Scientist: Which surface does the binder cover on this target, a methyltransferase family protein from Pseudomonadota?

Target: MAWKVDDVTVAELPECGFEVWHDRAVFHFFTGQTERNAYVRAAQRAIKPGGFIIMATFAEDGPTQCSGLPVVRYGEVSLQRELGDQFDLVEHERESHQTPFGTNQEFFYAVFRRRAS

Starting 92-residue minibinder: HNILLPLKKNGRNVLFVIFFSKDGKFSNYERSQAILSNMFEALLEFFGDLKEAVEVLAEILKAADPNARVELDEDGTVTVYDGDEKYVIYRQ

Co-folded model of the target and the binder:
Amino acid sequence: MAWKVDDVTVAELPECGFEVWHDRAVFHFFTGQTERNAYVRAAQRAIKPGGFIIMATFAEDGPTQCSGLPVVRYGEVSLQRELGDQFDLVEHERESHQTPFGTNQEFFYAVFRRRAS
Amino acid sequence: HNILLPLKKNGRNVLFVIFFSKDGKFSNYERSQAILSNMFEALLEFFGDLKEAVEVLAEILKAADPNARVELDEDGTVTVYDGDEKYVIYRQ
Repeated sequence: MAWKVDDVTVAELPECGFEVWHDRAVFHFFTGQTERNAYVRAAQRAIKPGGFIIMATFAEDGPTQCSGLPVVRYGEVSLQRELGDQFDLVEHERESHQTPFGTNQEFFYAVFRRRAS
Repeated sequence: HNILLPLKKNGRNVLFVIFFSKDGKFSNYERSQAILSNMFEALLEFFGDLKEAVEVLAEILKAADPNARVELDEDGTVTVYDGDEKYVIYRQ
């Protein structure tokens, strides 16, 4: 299994190399607009037309920090806005996740489809 | 910095984007139960199997720190050890 440590906003990933882009609680650490824009460009380039983003972030009523780091919280409208018009929301749901110490974190899960053209 | 993990499942290429650290060094990042739990939960969601998720997490952590260990207990509890530090990162 060939993995690497890199900055996703500048990483060289294969163009149209993936059917699925899976992100659990990573995108919400990008609190600057420039970084989010770079993230979205990387995903657009690397995902095949018709492919998917599966993403989980803290929900809009969830925690404002993760491990002491600030996050941006998302819902249906706000995440769609950040991903832009090349991705269409397909599914979404809210889920309360219980940590190993019994605390609850409210998550927003979404599936977006990269437009075919 | 992120771990960029390409996996193949059911003939599909899947890229996992996993948070790793601010500076690209695992030992210099705020290692916490929450960050380690998030890495594990992402792997568990993909594999659907505790043992496989533990094995992959162990591989990733050993590449960053050869002294790190990941243990899966009989009750489904997953613990990361880093020297004297202990992080319970998942409970069934």

Colleague: Mainly two strands and nearby loops. Binder strand 1 pairs with target K4 and D6, and strand 2 with target V20 and H22, while binder helices reach target W3, R24 and S67. All structures and binding effects here are computed predictions, not measurements.

Scientist: What do the binder mutations H1K, N2W and E45D do?

Colleague: Computed binding goes down. Binder H1 originally rests on target V5 and D6, N2 hydrogen-bonds to target D6 and V8, and E45 only grazes the target. Bulky tryptophan may not fit the asparagine's place, but the design has no reliable pose to check.

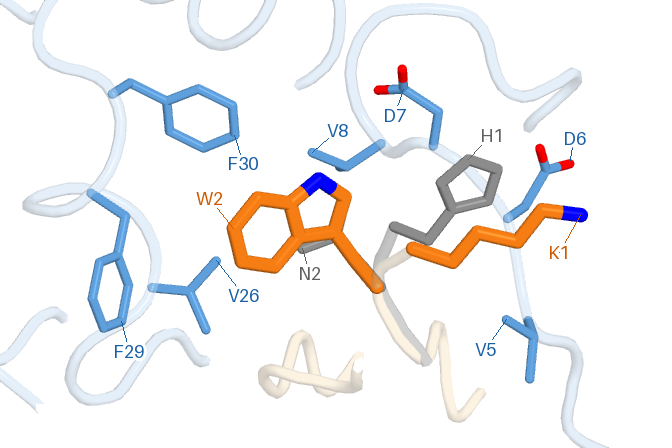
Binder N2W and H1K near target V5, D6 and V8, with old side chains gray, new ones orange and target residues blue. Here and below, any dashes link polar atoms that lie close in one sampled model; the description keeps to bonds found in a majority of the models.

Scientist: And L15A, F16E and Y90F?

Colleague: That design ranks far lower, with no dependable pose. Alanine would shorten binder L15's reach toward target L13, F18 and W21, and glutamate puts a charge where binder F16 meets target H22. Both plausibly matter more than binder Y90, which hardly touches target P100.

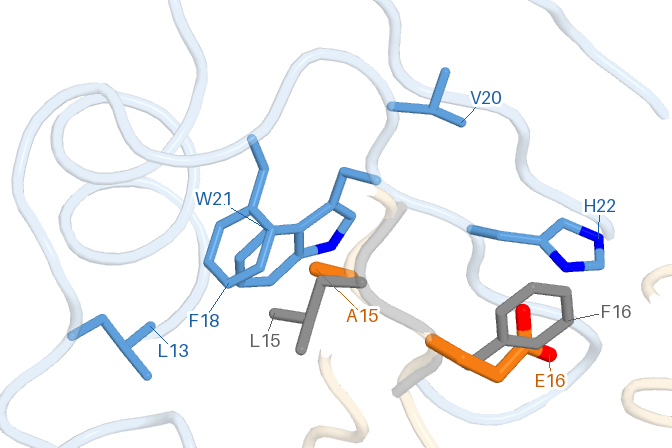
Binder L15A and F16E near target F18, W21 and H22.

Scientist: What about I3V with N13D?

Colleague: The pair is predicted to be advantageous and becomes the running best. Binder V3 settles against target W3, which isoleucine only brushed. Binder D13 keeps its backbone bonds to target E19 and V20, but loses a hydrogen bond to target G17 and brings like charge near target E19. Those local changes don't clearly explain the gain.

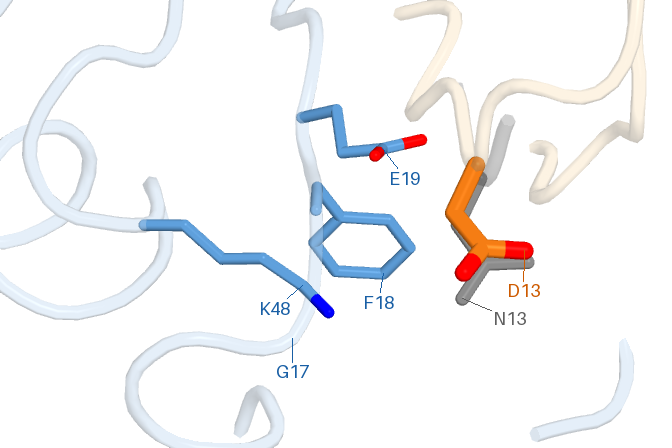
Binder N13D near target G17, E19 and K48.

Scientist: How do P6F, F19E and V56I fare on top of that?

Colleague: Computed binding goes up, so all three join the running best. Unlike proline, binder F6 has a backbone NH to donate. It pairs with target A2 and adds packing on target K4 and L13. Binder E19 keeps contact with target F29 and gains a hydrogen bond to target S67, while binder I56 reaches target M1. Any of these could contribute.

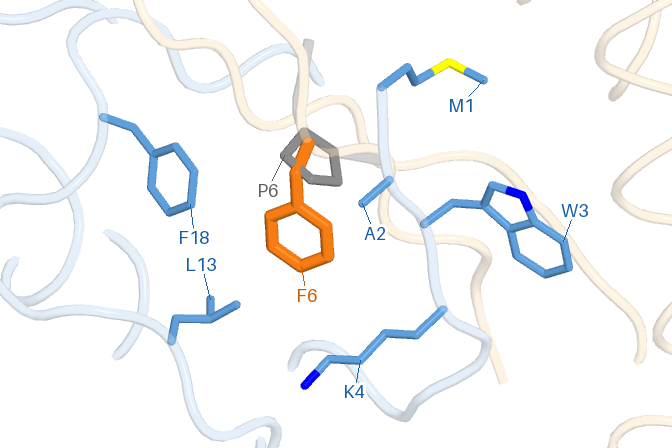
Binder P6F near target A2, W3, L13 and F18.

Scientist: What happens with V3T and L4P?

Colleague: The model finds binding far less likely and gives no trustworthy pose. Proline would break binder L4's backbone pairing with target K4, and threonine adds a hydroxyl where binder V3 lies against target W3.

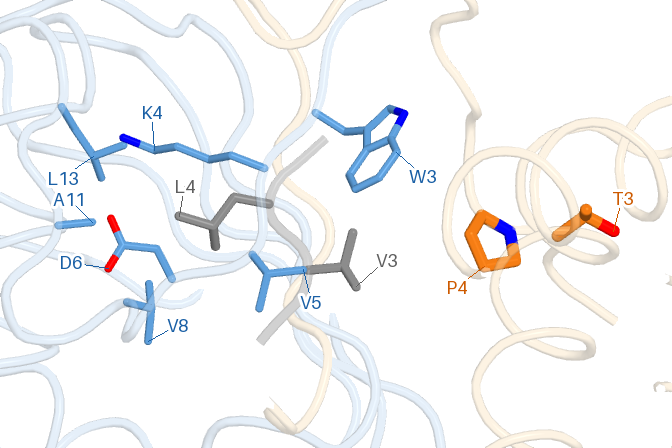
Binder L4P and V3T, overlaid on the earlier pose, near target W3 and K4.

Scientist: And F6P with F16V?

Colleague: They are predicted to be very damaging. Restoring binder P6 forfeits the backbone bond to target A2 and the packing on target K4 and L13. Binder V16 scarcely reaches target H22, so both strands give something up.

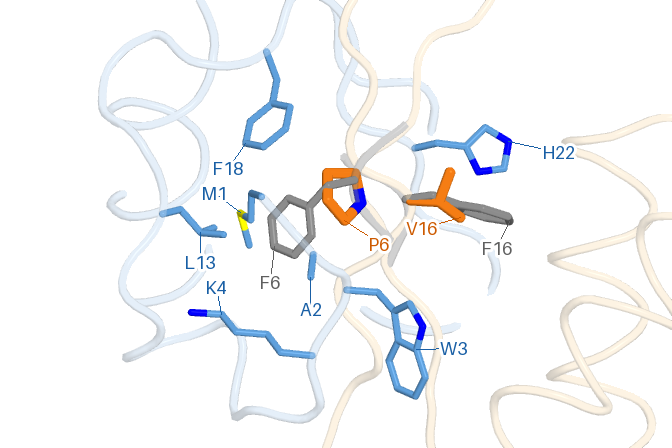
Binder F6P and F16V near target A2, F18 and H22.

Scientist: How about L15E and E41Q?

Colleague: Computed binding falls sharply, and the pose is uncertain. Binder E41 has little contact to lose. The likelier cause is putting a charge at binder position 15, against the nonpolar rings of target F18 and W21.

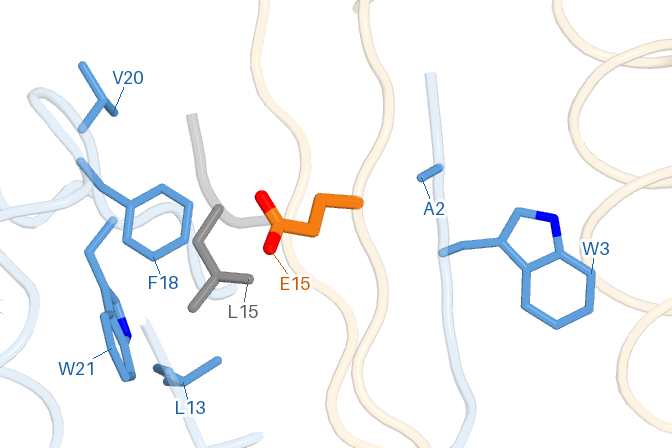
Binder L15E, overlaid on the earlier pose, near target F18 and W21.

Scientist: What comes of F20L and E59D?

Colleague: The design ranks much lower. Binder L20 touches target V5 as phenylalanine did, but the shorter D59 largely loses target W3. Binder R31 also loses its hydrogen bond to target S67. These modest changes may not explain so large a drop.

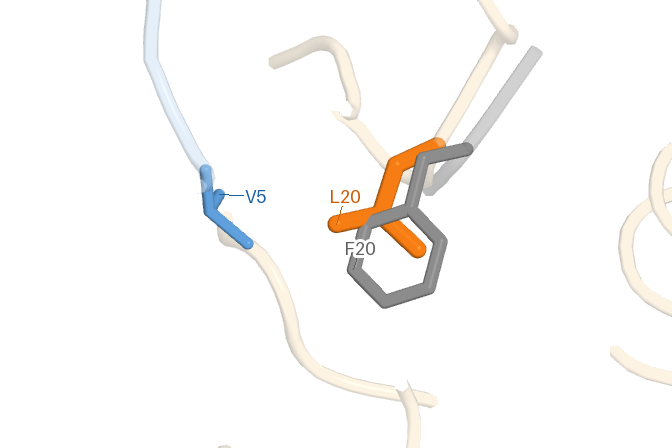
Binder F20L beside target V5.

Scientist: And N2S, F16E and R31A?

Colleague: By the model, this design is much less likely to bind, and its placement is unclear. Serine may be too short to match binder N2 at target V8, glutamate replaces the ring against target H22, and alanine cannot reproduce binder R31's reach to target S67 and L69.

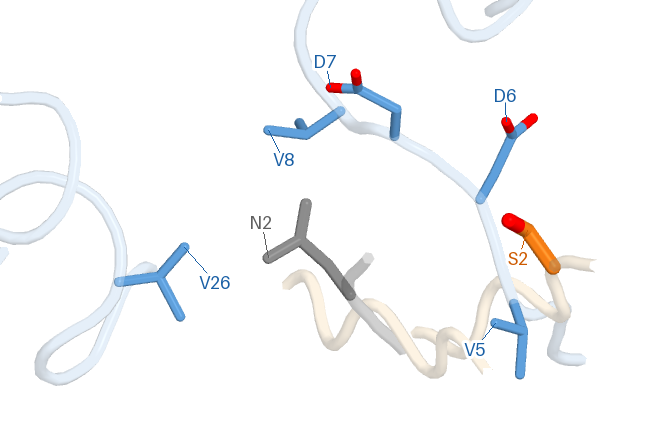
Binder N2S, overlaid on the earlier pose, near target D6 and V8.

Scientist: What do L15Y and E59M do?

Colleague: Computed binding drops steeply, leaving no reliable pose. Tyrosine may be too large for binder L15's place against target F18 and W21. Methionine also removes the charge from binder E59, beside target W3, so the cause stays open.

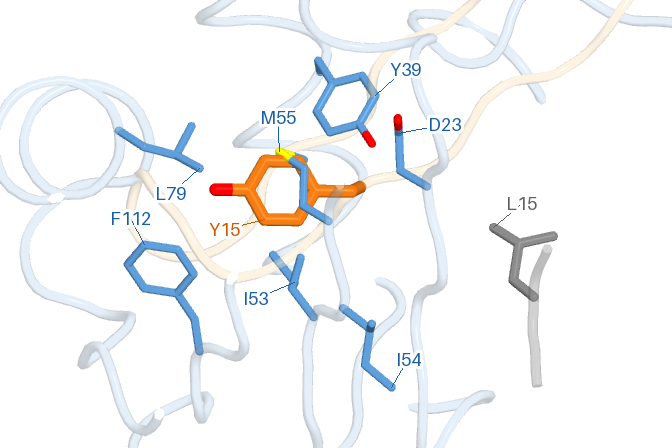
Binder L15Y, overlaid on the earlier pose, with target D23, Y39 and I53.

Scientist: And F6Y with E59L?

Colleague: That pair ranks far lower, without a credible pose. Tyrosine adds a hydroxyl where binder F6 meets nonpolar target L13 and F18, and branched leucine may fit target W3 less well than binder E59.

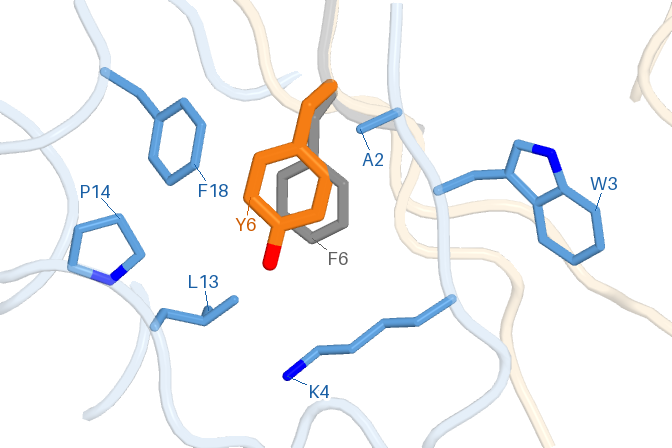
Binder F6Y near target W3, L13 and F18.

Scientist: What about L4E and F6L?

Colleague: The prediction is strongly damaging, with no settled pose. Glutamate brings charge to binder L4's contact with target V8, and leucine probably covers less of target W3, L13 and F18 than binder F6 does.

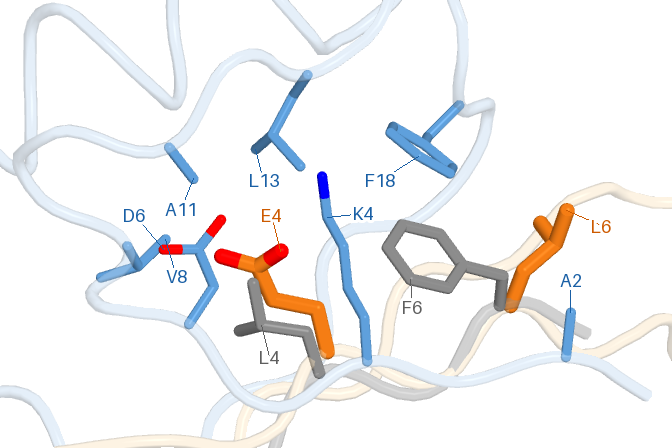
Binder L4E and F6L near target K4, V8 and F18.

Scientist: How do R12P, D13T and E45K fare?

Colleague: Binding becomes far less likely by the model, and the pose is unresolved. Binder R12 and D13 lie along target E19, where proline could distort the strand pairing. In the running best, binder E45 forms a salt bridge with target R24, which lysine would turn into repulsion.

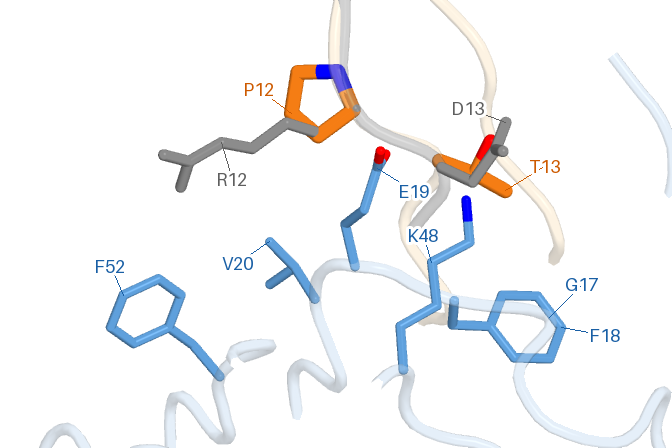
Binder D13T and R12P near target E19, V20 and K48.

Scientist: And H1Q with R31I?

Colleague: Computed binding goes down a long way, with no convincing pose. Glutamine replaces binder H1's ring against target V5 and D6, and isoleucine cannot make binder R31's side-chain hydrogen bond to the backbone of target S67.

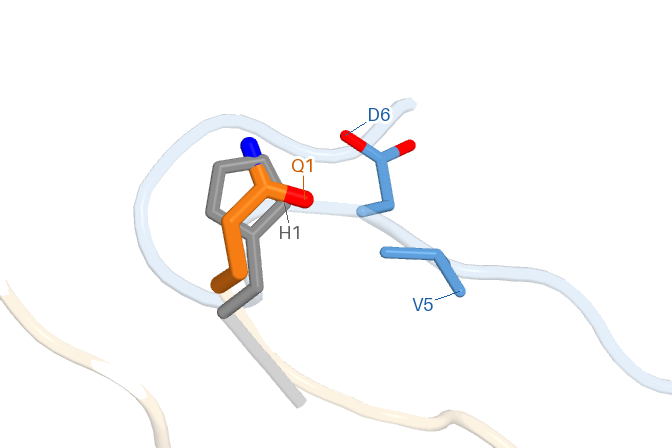
Binder H1Q near target V5 and D6.

Scientist: What happens with R12F and E45D?

Colleague: The design ranks far lower. Binder F12 still touches target E19 but lacks arginine's complementary charge. Binder D45 keeps the salt bridge to target R24 yet no longer hydrogen-bonds to or rests on target Y109, suggesting length matters. Several contacts with target S67 also disappear.

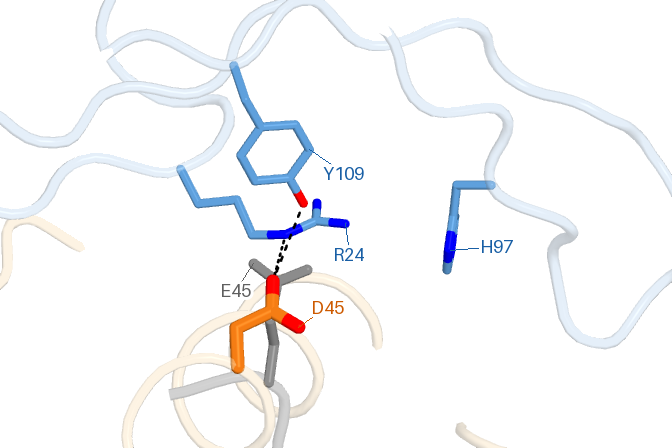
Binder E45D near target R24 and Y109.

Scientist: How about L4F and V14I?

Colleague: They are predicted to be highly damaging. Binder F4 keeps its pairing with target K4 and adds target D6, A11 and L13, while binder I14 stays on target V20. However, binder H1, V3 and V17 lose contact with target D6, W3 and V8, respectively. The larger ring may displace its neighbors.

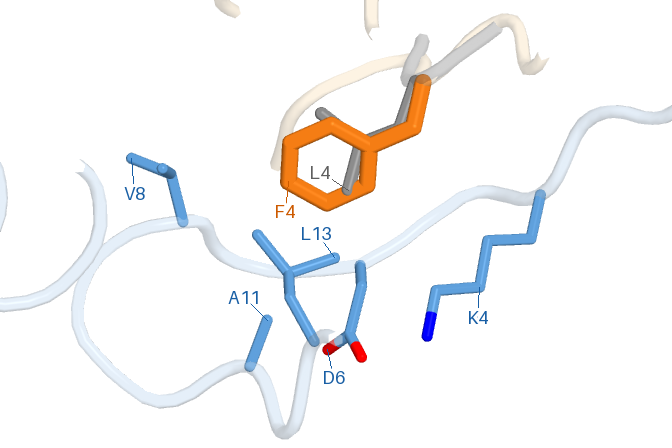
Binder L4F near target K4, V8 and L13.

Scientist: And F16L with S21F?

Colleague: Computed binding goes up, and both enter the running best. Binder L16 rests on target H22 as phenylalanine did, and position 21 makes no lasting target contact before or after. Binder E59 gains a hydrogen bond to target W3, but the contacts don't show which mutation helps.

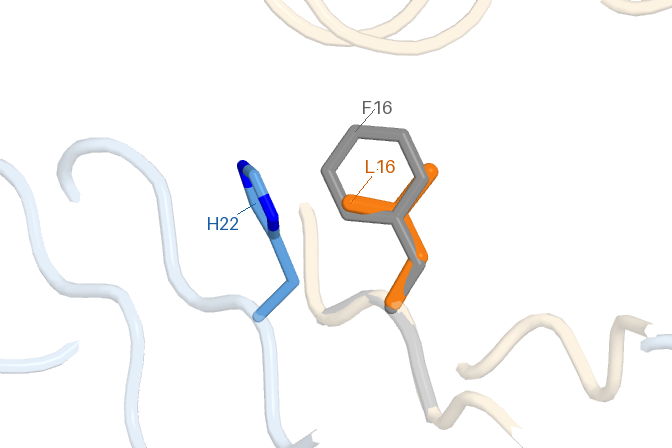
Binder F16L beside target H22.

Scientist: Which design is best overall?

Colleague: That one, carrying I3V, P6F, N13D, F16L, F19E, S21F and V56I. It ranks far higher than the start and has a confidently predicted interface, including a salt bridge from binder D13 to target K48.

Final binder: HNVLLFLKKNGRDVLLVIEFFKDGKFSNYERSQAILSNMFEALLEFFGDLKEAVEILAEILKAADPNARVELDEDGTVTVYDGDEKYVIYRQ

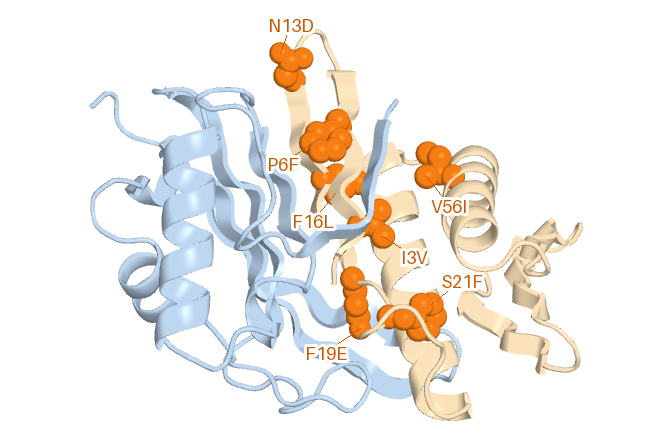
The final complex, with the target pale blue, the binder pale orange and side chains that differ from the start as orange spheres.

Scientist: So what does this target want from a binder?

Colleague: The predictions favor two paired strands, with binder positions 2, 4 and 6 bonding to the backbone of target D6, K4 and A2, and positions 13, 15 and 17 to target E19, V20 and H22. They favor closely fitting nonpolar side chains there: binder V3, L4, F6 and L15 against target W3, V8, F18 and W21, and binder L16 against target H22.

Around that core, they favor polar groups with enough reach: binder N2 to target V8, binder E19 to target S67, binder E45 to target R24 and Y109, and binder E59 to target W3.

Because mutations always come in groups, each preference is an inference. Still, the predictions argue against proline in the paired strands, charge at binder positions 4, 15 or 16, extra bulk at 4 or 15, and shortening the glutamates at 45 and 59.